Interviewer: The target is a DUF4259 domain-containing protein from Bacillota, with this sequence: MGAWGIKALERDEGLDVLDILKNEYVPEHPVMDLGEMIELMKEEVMLGADFSQIDFLFDNTAMALAELYFQWKDNGKLDYDYEEAIWDKVTGFTASKEALAFLLRQLTDIKNEVPDEDGIREIVDLWKNEDSGEIAPVWSEHLDWLIKRLISEQEA

The starting minibinder is: SPQSSLERALRTLRQLLYAMGSGEEARERRIDLMDEGKARFRAALARGATEAELKQIARDIVEANQ

Here is the predicted structure of the unmutated complex.
Amino acid sequence: MGAWGIKALERDEGLDVLDILKNEYVPEHPVMDLGEMIELMKEEVMLGADFSQIDFLFDNTAMALAELYFQWKDNGKLDYDYEEAIWDKVTGFTASKEALAFLLRQLTDIKNEVPDEDGIREIVDLWKNEDSGEIAPVWSEHLDWLIKRLISEQEA
Amino acid sequence: SPQSSLERALRTLRQLLYAMGSGEEARERRIDLMDEGKARFRAALARGATEAELKQIARDIVEANQ
Repeated sequence: MGAWGIKALERDEGLDVLDILKNEYVPEHPVMDLGEMIELMKEEVMLGADFSQIDFLFDNTAMALAELYFQWKDNGKLDYDYEEAIWDKVTGFTASKEALAFLLRQLTDIKNEVPDEDGIREIVDLWKNEDSGEIAPVWSEHLDWLIKRLISEQEA
Repeated sequence: SPQSSLERALRTLRQLLYAMGSGEEARERRIDLMDEGKARFRAALARGATEAELKQIARDIVEANQ
């Protein structure tokens, strides 16, 4: 009901990221900047103030921002949610090393299952098989791909 | 701090709104109610509201829209 795929942008929480960007950021920023978007998501409480604030929503937002950035890098456009006119205004998408490091740190914490106060990482737990405890490969391979892409982008 | 109380109240409101439902109609409702929450929390903080009072405002918003 609230998700239709394995990507962070393929669930309601991901669509909320897109709505915030369309309403609060894109109209005044035809060149998007990842660091500015991270700061906006912290102000909107879609990201935590620091890495110790562990929440499914914050993890999903971090993955969604990475997905959005690499869609731009790979395709030269954004075409989500049937509102192509707004996304057509975007002419560039920049990222500082600091912004890439932020996403890399948070996604690495997800990969390593850095625990919350209950001893779990909820976004990982969502994809664990209840019987075996194994993480669904299609999701973990996607997370690994995002992490690998972030490392490569930092080195560029 | 007032900013920290605002942030925690907004997080409480979001979590309550996600629990209300999913899909396009719920997403549009979430957009509207988060905007209402921001306005009401800021106004309440300007009057000296506590964090507990902000969280009660969050619950009131959700109850009025269930």

Designer: All the structures and binding outcomes we discuss are computed, and none is measured.

Interviewer: The first trial edits the binder's first helix with Glu7Lys/Gln15Asn. Glu7 rests against the target's Val45, and Gln15 grazes its Asp55. What happens?

Designer: Predicted binding is sharply reduced, and the binder has no reliable placement. Either edit could be responsible. The starting design remains our reference, the best so far.

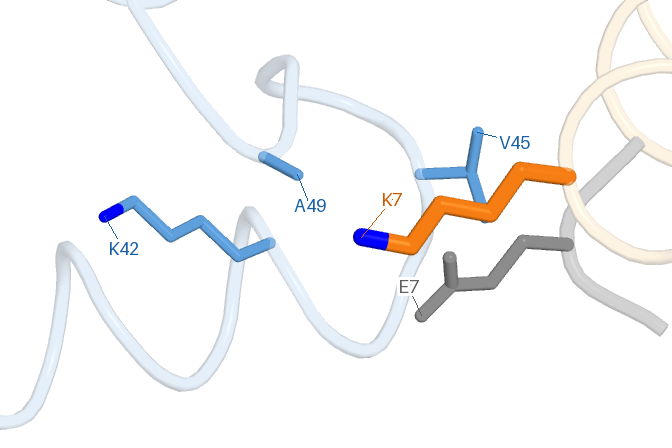
Glu7Lys near the target's Lys42, Val45 and Ala49, with the old side chain gray, the new one orange and target residues blue. These views use one predicted model apiece and draw its polar contacts as dashes; only those that persist from model to model count as bonds in the text.

Interviewer: What about Glu7Lys/Arg11Leu? Arg11 lies against the target's Val45 and Phe58 and forms a salt bridge with its Asp55.

Designer: This scores far above the start and becomes the reference, so both edits carry forward. Lys7 still meets the target's Val45, while Leu11 sits against its Asp55 and Phe58. Binder Tyr18 gains contact with target Asp12, though binder Gly23 loses its backbone hydrogen bond there. Leucine may suit the aromatic ring, and lysine the generally acidic target, but neither edit can take the credit alone.

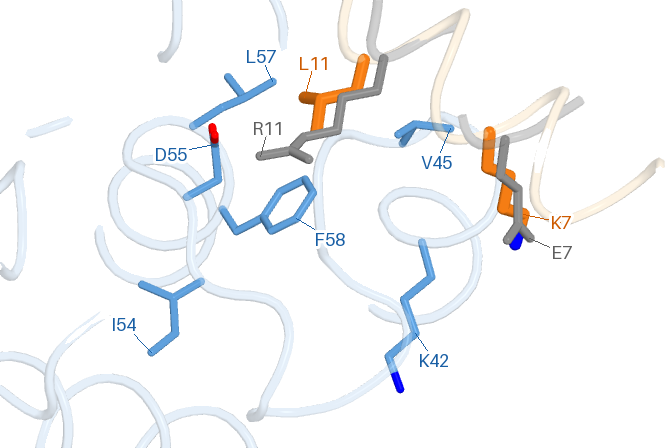
Glu7Lys/Arg11Leu with the target's Val45, Asp55, Leu57 and Phe58.

Interviewer: Now Gln15Asn by itself. In the reference, Gln15 donates a hydrogen bond to the target's Asp55.

Designer: It is expected to be a much weaker binder, with no dependable pose. Asparagine keeps the amide but is one carbon shorter, so it probably cannot reach. This edit could also account for the first trial's result.

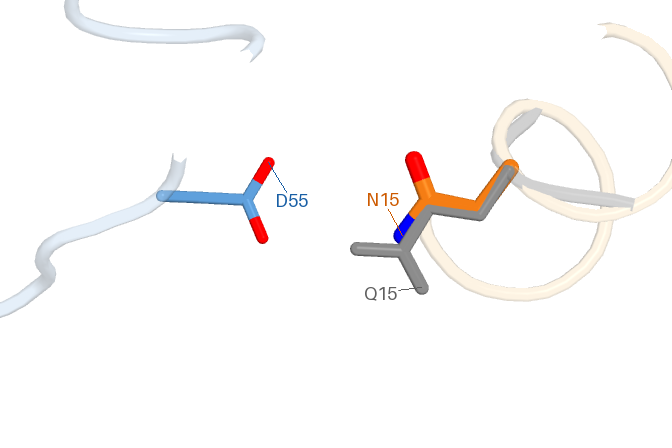
Gln15Asn overlaid on the reference pose, beside the target's Asp55.

Interviewer: In the binder's second helix, Asp32 has no consistent contact with the target. How does Asp32Arg fare?

Designer: It scores below the reference. Arg32 finds no steady partner either, and binder Arg27 is no longer near the target's Lys22. These contacts don't explain the loss, but adding positive charge evidently isn't enough against an acidic target.

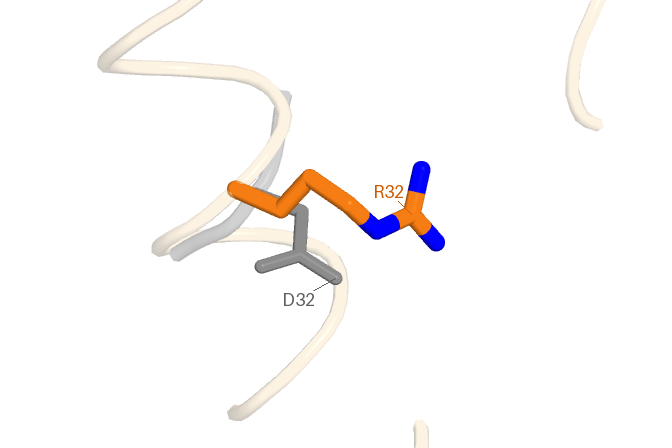
Asp32Arg, with no target residue close enough to draw.

Interviewer: And Ala39Val? Ala39, in the same helix, also lacks a regular target contact.

Designer: Predicted binding is essentially unchanged. Valine stays clear of the target too, so its extra bulk presumably matters little. The reference keeps alanine.

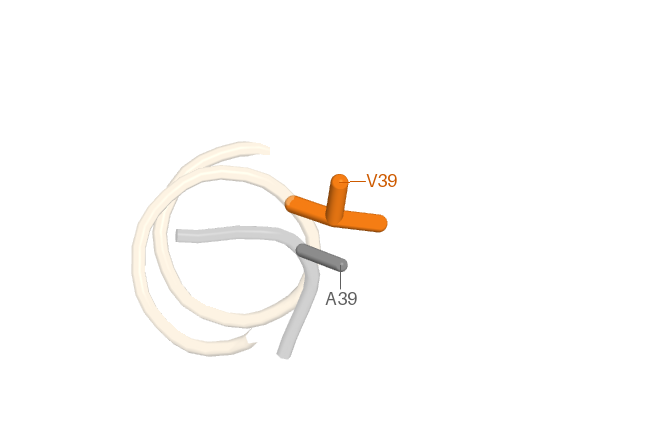
Ala39Val, with no target residue in drawing range.

Interviewer: Next is Leu10Ser/Arg27Lys. Leu10 leans on the target's Val45. Arg27 touches the target's Leu15, pairs with its Asp19 and lies near its like-charged Lys22.

Designer: Predicted binding is greatly reduced, and the docking becomes uncertain. Serine gives up a hydrophobic side chain, while lysine keeps the charge but offers fewer hydrogen bonds than arginine. Either could be costly.

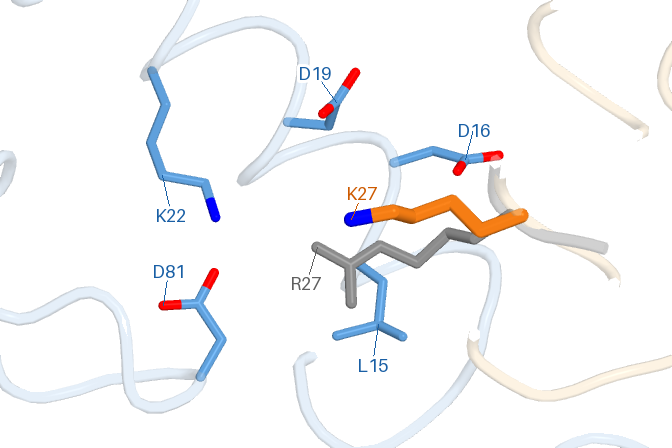
Arg27Lys with the target's Leu15, Asp19, Lys22 and Asp81.

Interviewer: What if only that leucine against the target's Val45 changes, with Leu10Arg?

Designer: The variant scores far below the reference. It docks differently, with Arg10 against the target's Ile120 and forming salt bridges to its Asp116, Asp118 and Glu122. A charge probably fits poorly at the original hydrophobic contact, and new salt bridges elsewhere don't compensate.

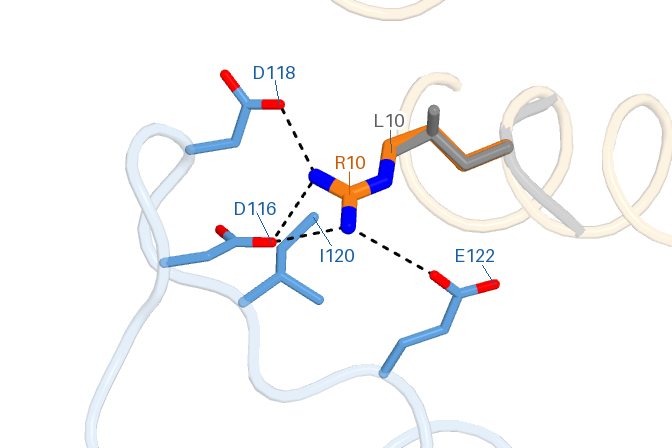
Leu10Arg with the target's Asp116, Asp118, Ile120 and Glu122, the earlier binder overlaid on the variant's pose.

Interviewer: Then Leu10Phe/Gln15Arg, replacing the residues that meet the target's Val45 and hydrogen-bond to its Asp55?

Designer: We expect a weaker binder. The pose shifts, leaving Phe10 on the target's Glu44 and Val45 and Arg15 paired with its Asp16. Two larger side chains may not fit the original arrangement, though their effects can't be separated.

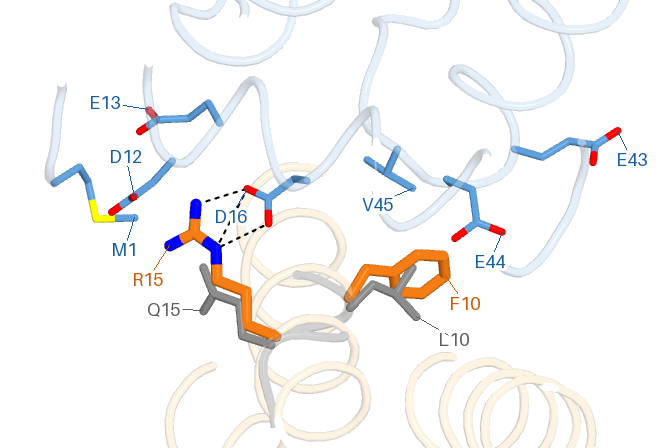
Leu10Phe/Gln15Arg with the target's Asp16, Glu44 and Val45, the earlier binder overlaid on the variant's pose.

Interviewer: Binder Lys7 also rests on the target's Val45. What does Lys7Tyr do?

Designer: Predicted binding is heavily reduced, with no trustworthy pose. Both glutamate and lysine can sit here, so perhaps the spot suits a flexible, polar-tipped chain better than a rigid ring.

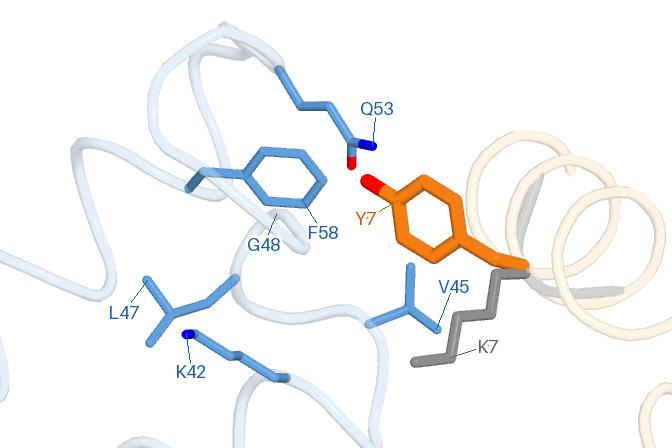
Lys7Tyr overlaid on the reference pose, near the target's Lys42, Val45 and Phe58.

Interviewer: Consider Leu11His/Tyr18Arg. Leu11 contacts the target's Asp55 and Phe58. Tyr18, further along the first helix, covers the target's Met1, Asp12, Glu13, Asp16 and Leu57, and hydrogen-bonds to that Asp16.

Designer: This falls far below the reference. In an altered pose, His11 touches the target's Met1 and Glu13 and hydrogen-bonds to its Asp16. Arg18 lies on the target's Leu15 and pairs with its Asp16 and Asp19. Those polar links apparently can't replace the leucine and tyrosine packing, but the blame can't be divided.

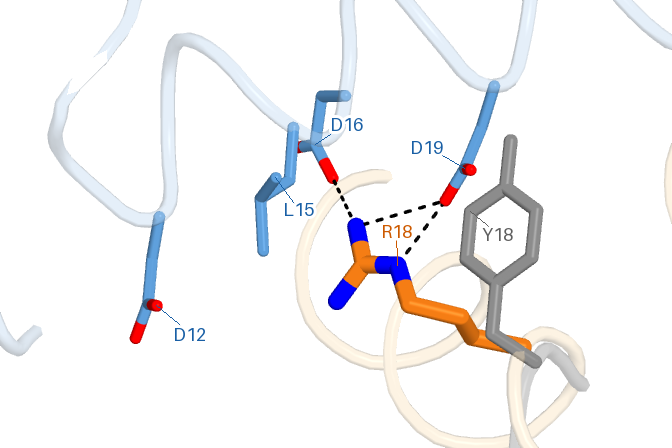
Tyr18Arg with the target's Asp12, Leu15, Asp16 and Asp19, the earlier binder overlaid on the variant's pose.

Interviewer: The neighbouring binder residue, Ala19, makes no lasting target contact. What about Ala19Trp?

Designer: That is predicted to bind much more weakly, and no clear pose emerges. There is no lost alanine contact to explain it. Tryptophan may simply be too large so close to the interface.

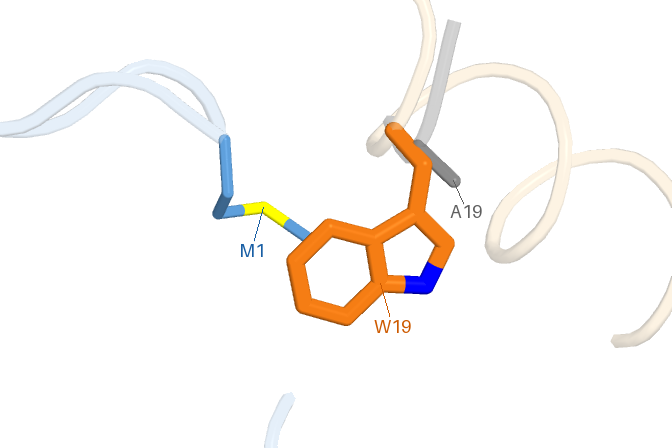
Ala19Trp overlaid on the reference pose, near the target's Met1.

Interviewer: How about Arg27Ile/Glu28Lys? Arg27 has the target's Leu15 and Asp19 as partners, with its Lys22 nearby, while Glu28 has no steady partner.

Designer: Predicted binding is reduced by a wide margin. Ile27 touches the target's Leu15 and Asp19 but cannot make a salt bridge, and Lys28 engages nothing consistently. Losing the charge pair is the likeliest cause, although Glu28Lys may contribute.

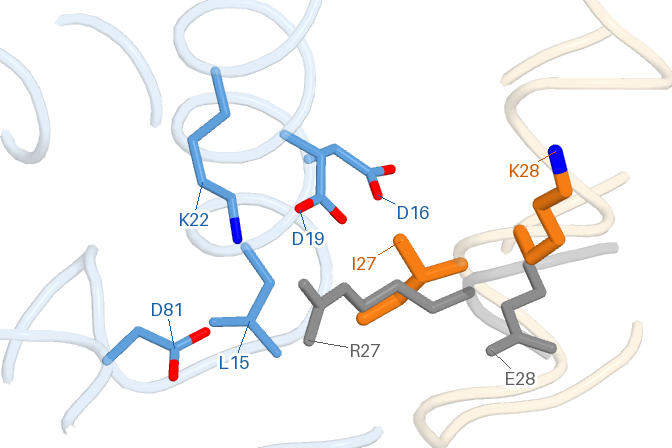
Arg27Ile/Glu28Lys with the target's Leu15, Asp19, Lys22 and Asp81.

Interviewer: Leu11Arg/Arg27Ile restores the starting residue beside the target's Asp55 and Phe58, and replaces the arginine paired with its Asp19. The result?

Designer: It scores far below the reference and has no convincing placement. That fits a preference for both Leu11 and Arg27, without isolating either.

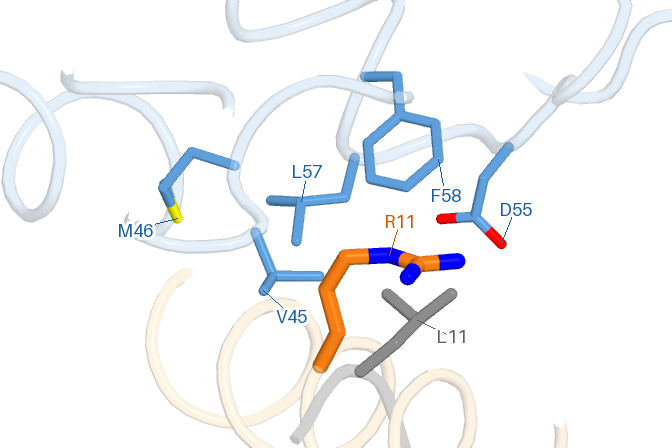
Leu11Arg overlaid on the reference pose, with the target's Val45, Asp55 and Phe58.

Interviewer: And Leu11Glu alone, at that same contact with the target's Asp55 and Phe58?

Designer: A far weaker binder is expected. Glu11 touches only the target's Val45. The binder also loses Gln15's hydrogen bond to target Asp55, Arg14's contact with target Leu57 and Tyr18's with target Asp12. Repulsion from Asp55 and the loss of hydrophobic surface plausibly unsettle the whole helix.

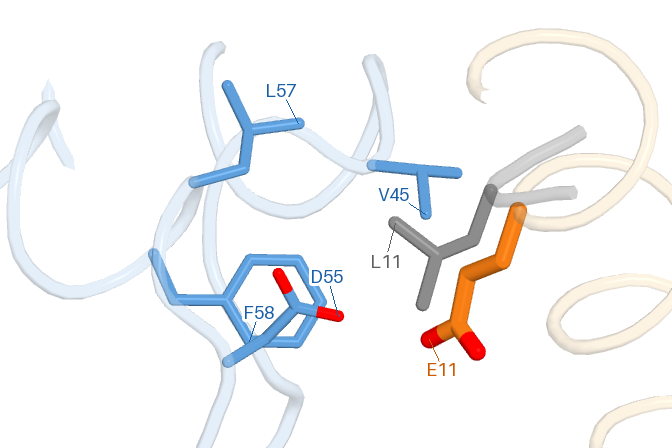
Leu11Glu with the target's Val45, Asp55, Leu57 and Phe58.

Interviewer: In the loop after the binder's first helix, Gly21 just brushes the target's Asp12. What does Gly21Tyr give?

Designer: Predicted binding is improved, and this becomes the reference. Tyr21 itself hardly reaches the target. However, binder Gly23 regains its backbone hydrogen bond to target Asp12, and binder Arg30 now rests against that aspartate too. Binder Glu24 comes near the like-charged target Asp81. The benefit looks indirect, perhaps because replacing a flexible glycine steadies the loop.

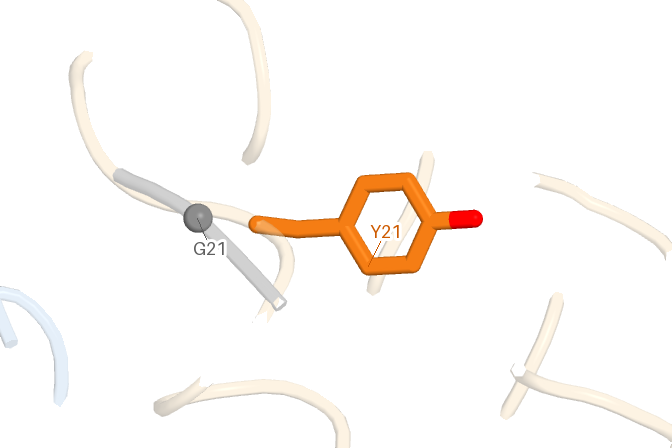
Gly21Tyr, with no target residue near enough to be shown.

Interviewer: From there, Leu11Val/Glu24Asp. Leu11 still meets the target's Asp55 and Phe58, and Glu24, in the second helix, is near its Asp81.

Designer: This scores far below the new reference, with the pose unresolved. Valine may be too short to reach the target's phenylalanine, and aspartate retains the negative charge. Both also favor helices less than the residues they replace, so either might matter.

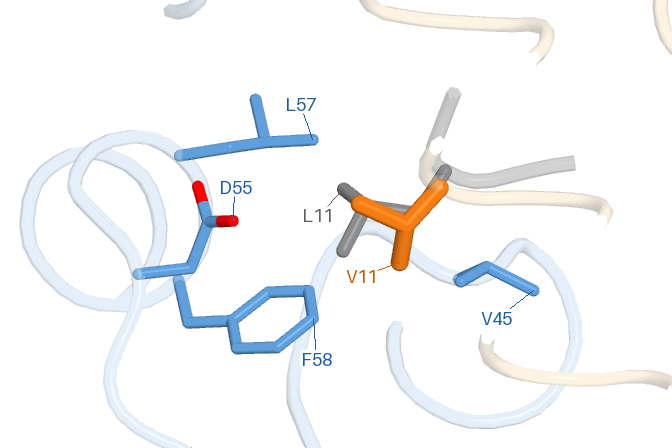
Leu11Val with the target's Val45, Asp55, Leu57 and Phe58.

Interviewer: What about Tyr18Met? The tyrosine spans the target's Asp12, Glu13, Asp16 and Leu57, with a hydrogen bond to Asp16.

Designer: Predicted binding is severely reduced, and the binder can't be placed reliably. Methionine is hydrophobic but has neither the broad ring nor the hydroxyl, which this partly acidic, partly greasy patch seems to favor.

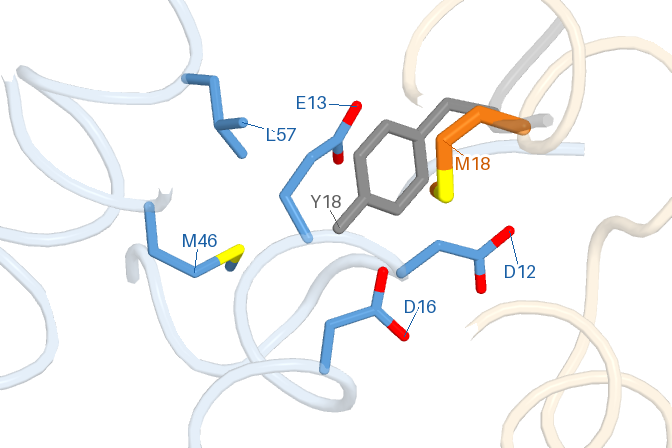
Tyr18Met with the target's Asp12, Glu13, Asp16 and Leu57.

Interviewer: And Arg30Pro? Arg30, in the second helix, touches the target's Asp12 and forms a salt bridge with its Asp16.

Designer: It is expected to be a much weaker binder, without a settled pose. Proline removes the charge and probably disrupts the helix as well.

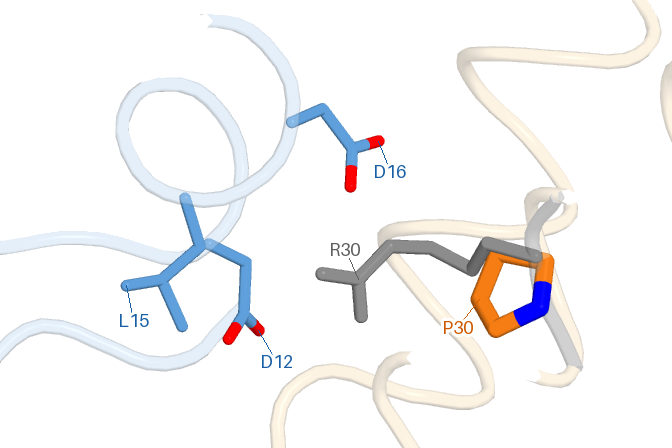
Arg30Pro overlaid on the reference pose, with the target's Asp12, Leu15 and Asp16.

Interviewer: Which design comes out best overall?

Designer: The one carrying Glu7Lys/Arg11Leu/Gly21Tyr. It scores far above the start, and its interface is predicted with confidence. Its sequence is: SPQSSLKRALLTLRQLLYAMYSGEEARERRIDLMDEGKARFRAALARGATEAELKQIARDIVEANQ

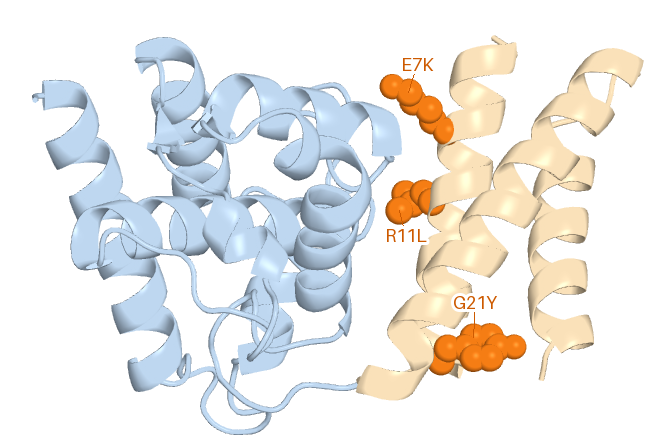
The final complex, with the target pale blue, the binder pale orange and the side chains that differ from the start as orange spheres.

Interviewer: So what does this target want from a binder?

Designer: The predictions favor a first helix that covers the target's Val45 and Phe58, with leucines at binder positions 10 and 11 and a flexible lysine at 7. Gln15 supplies an amide long enough to reach target Asp55, and Tyr18 brings a ring and hydroxyl to the patch around target Asp16 and Leu57. In the loop, tyrosine is preferred to glycine at 21, apparently helping Gly23's backbone meet target Asp12.

They also favor positive charges placed directly against acidic partners: binder Arg27 with target Asp19 and Asp81, and binder Arg30 with target Asp16. Binder Arg14 and Lys38 pair with target Glu44, and binder Ile31 rests on target Asp19, though no trial tests those three.

The predictions argue against arginine at binder position 10, glutamate at 11, a shorter amide at 15, large rings at 7 or 19, proline in the second helix, and counting on extra positive charge where it has no partner.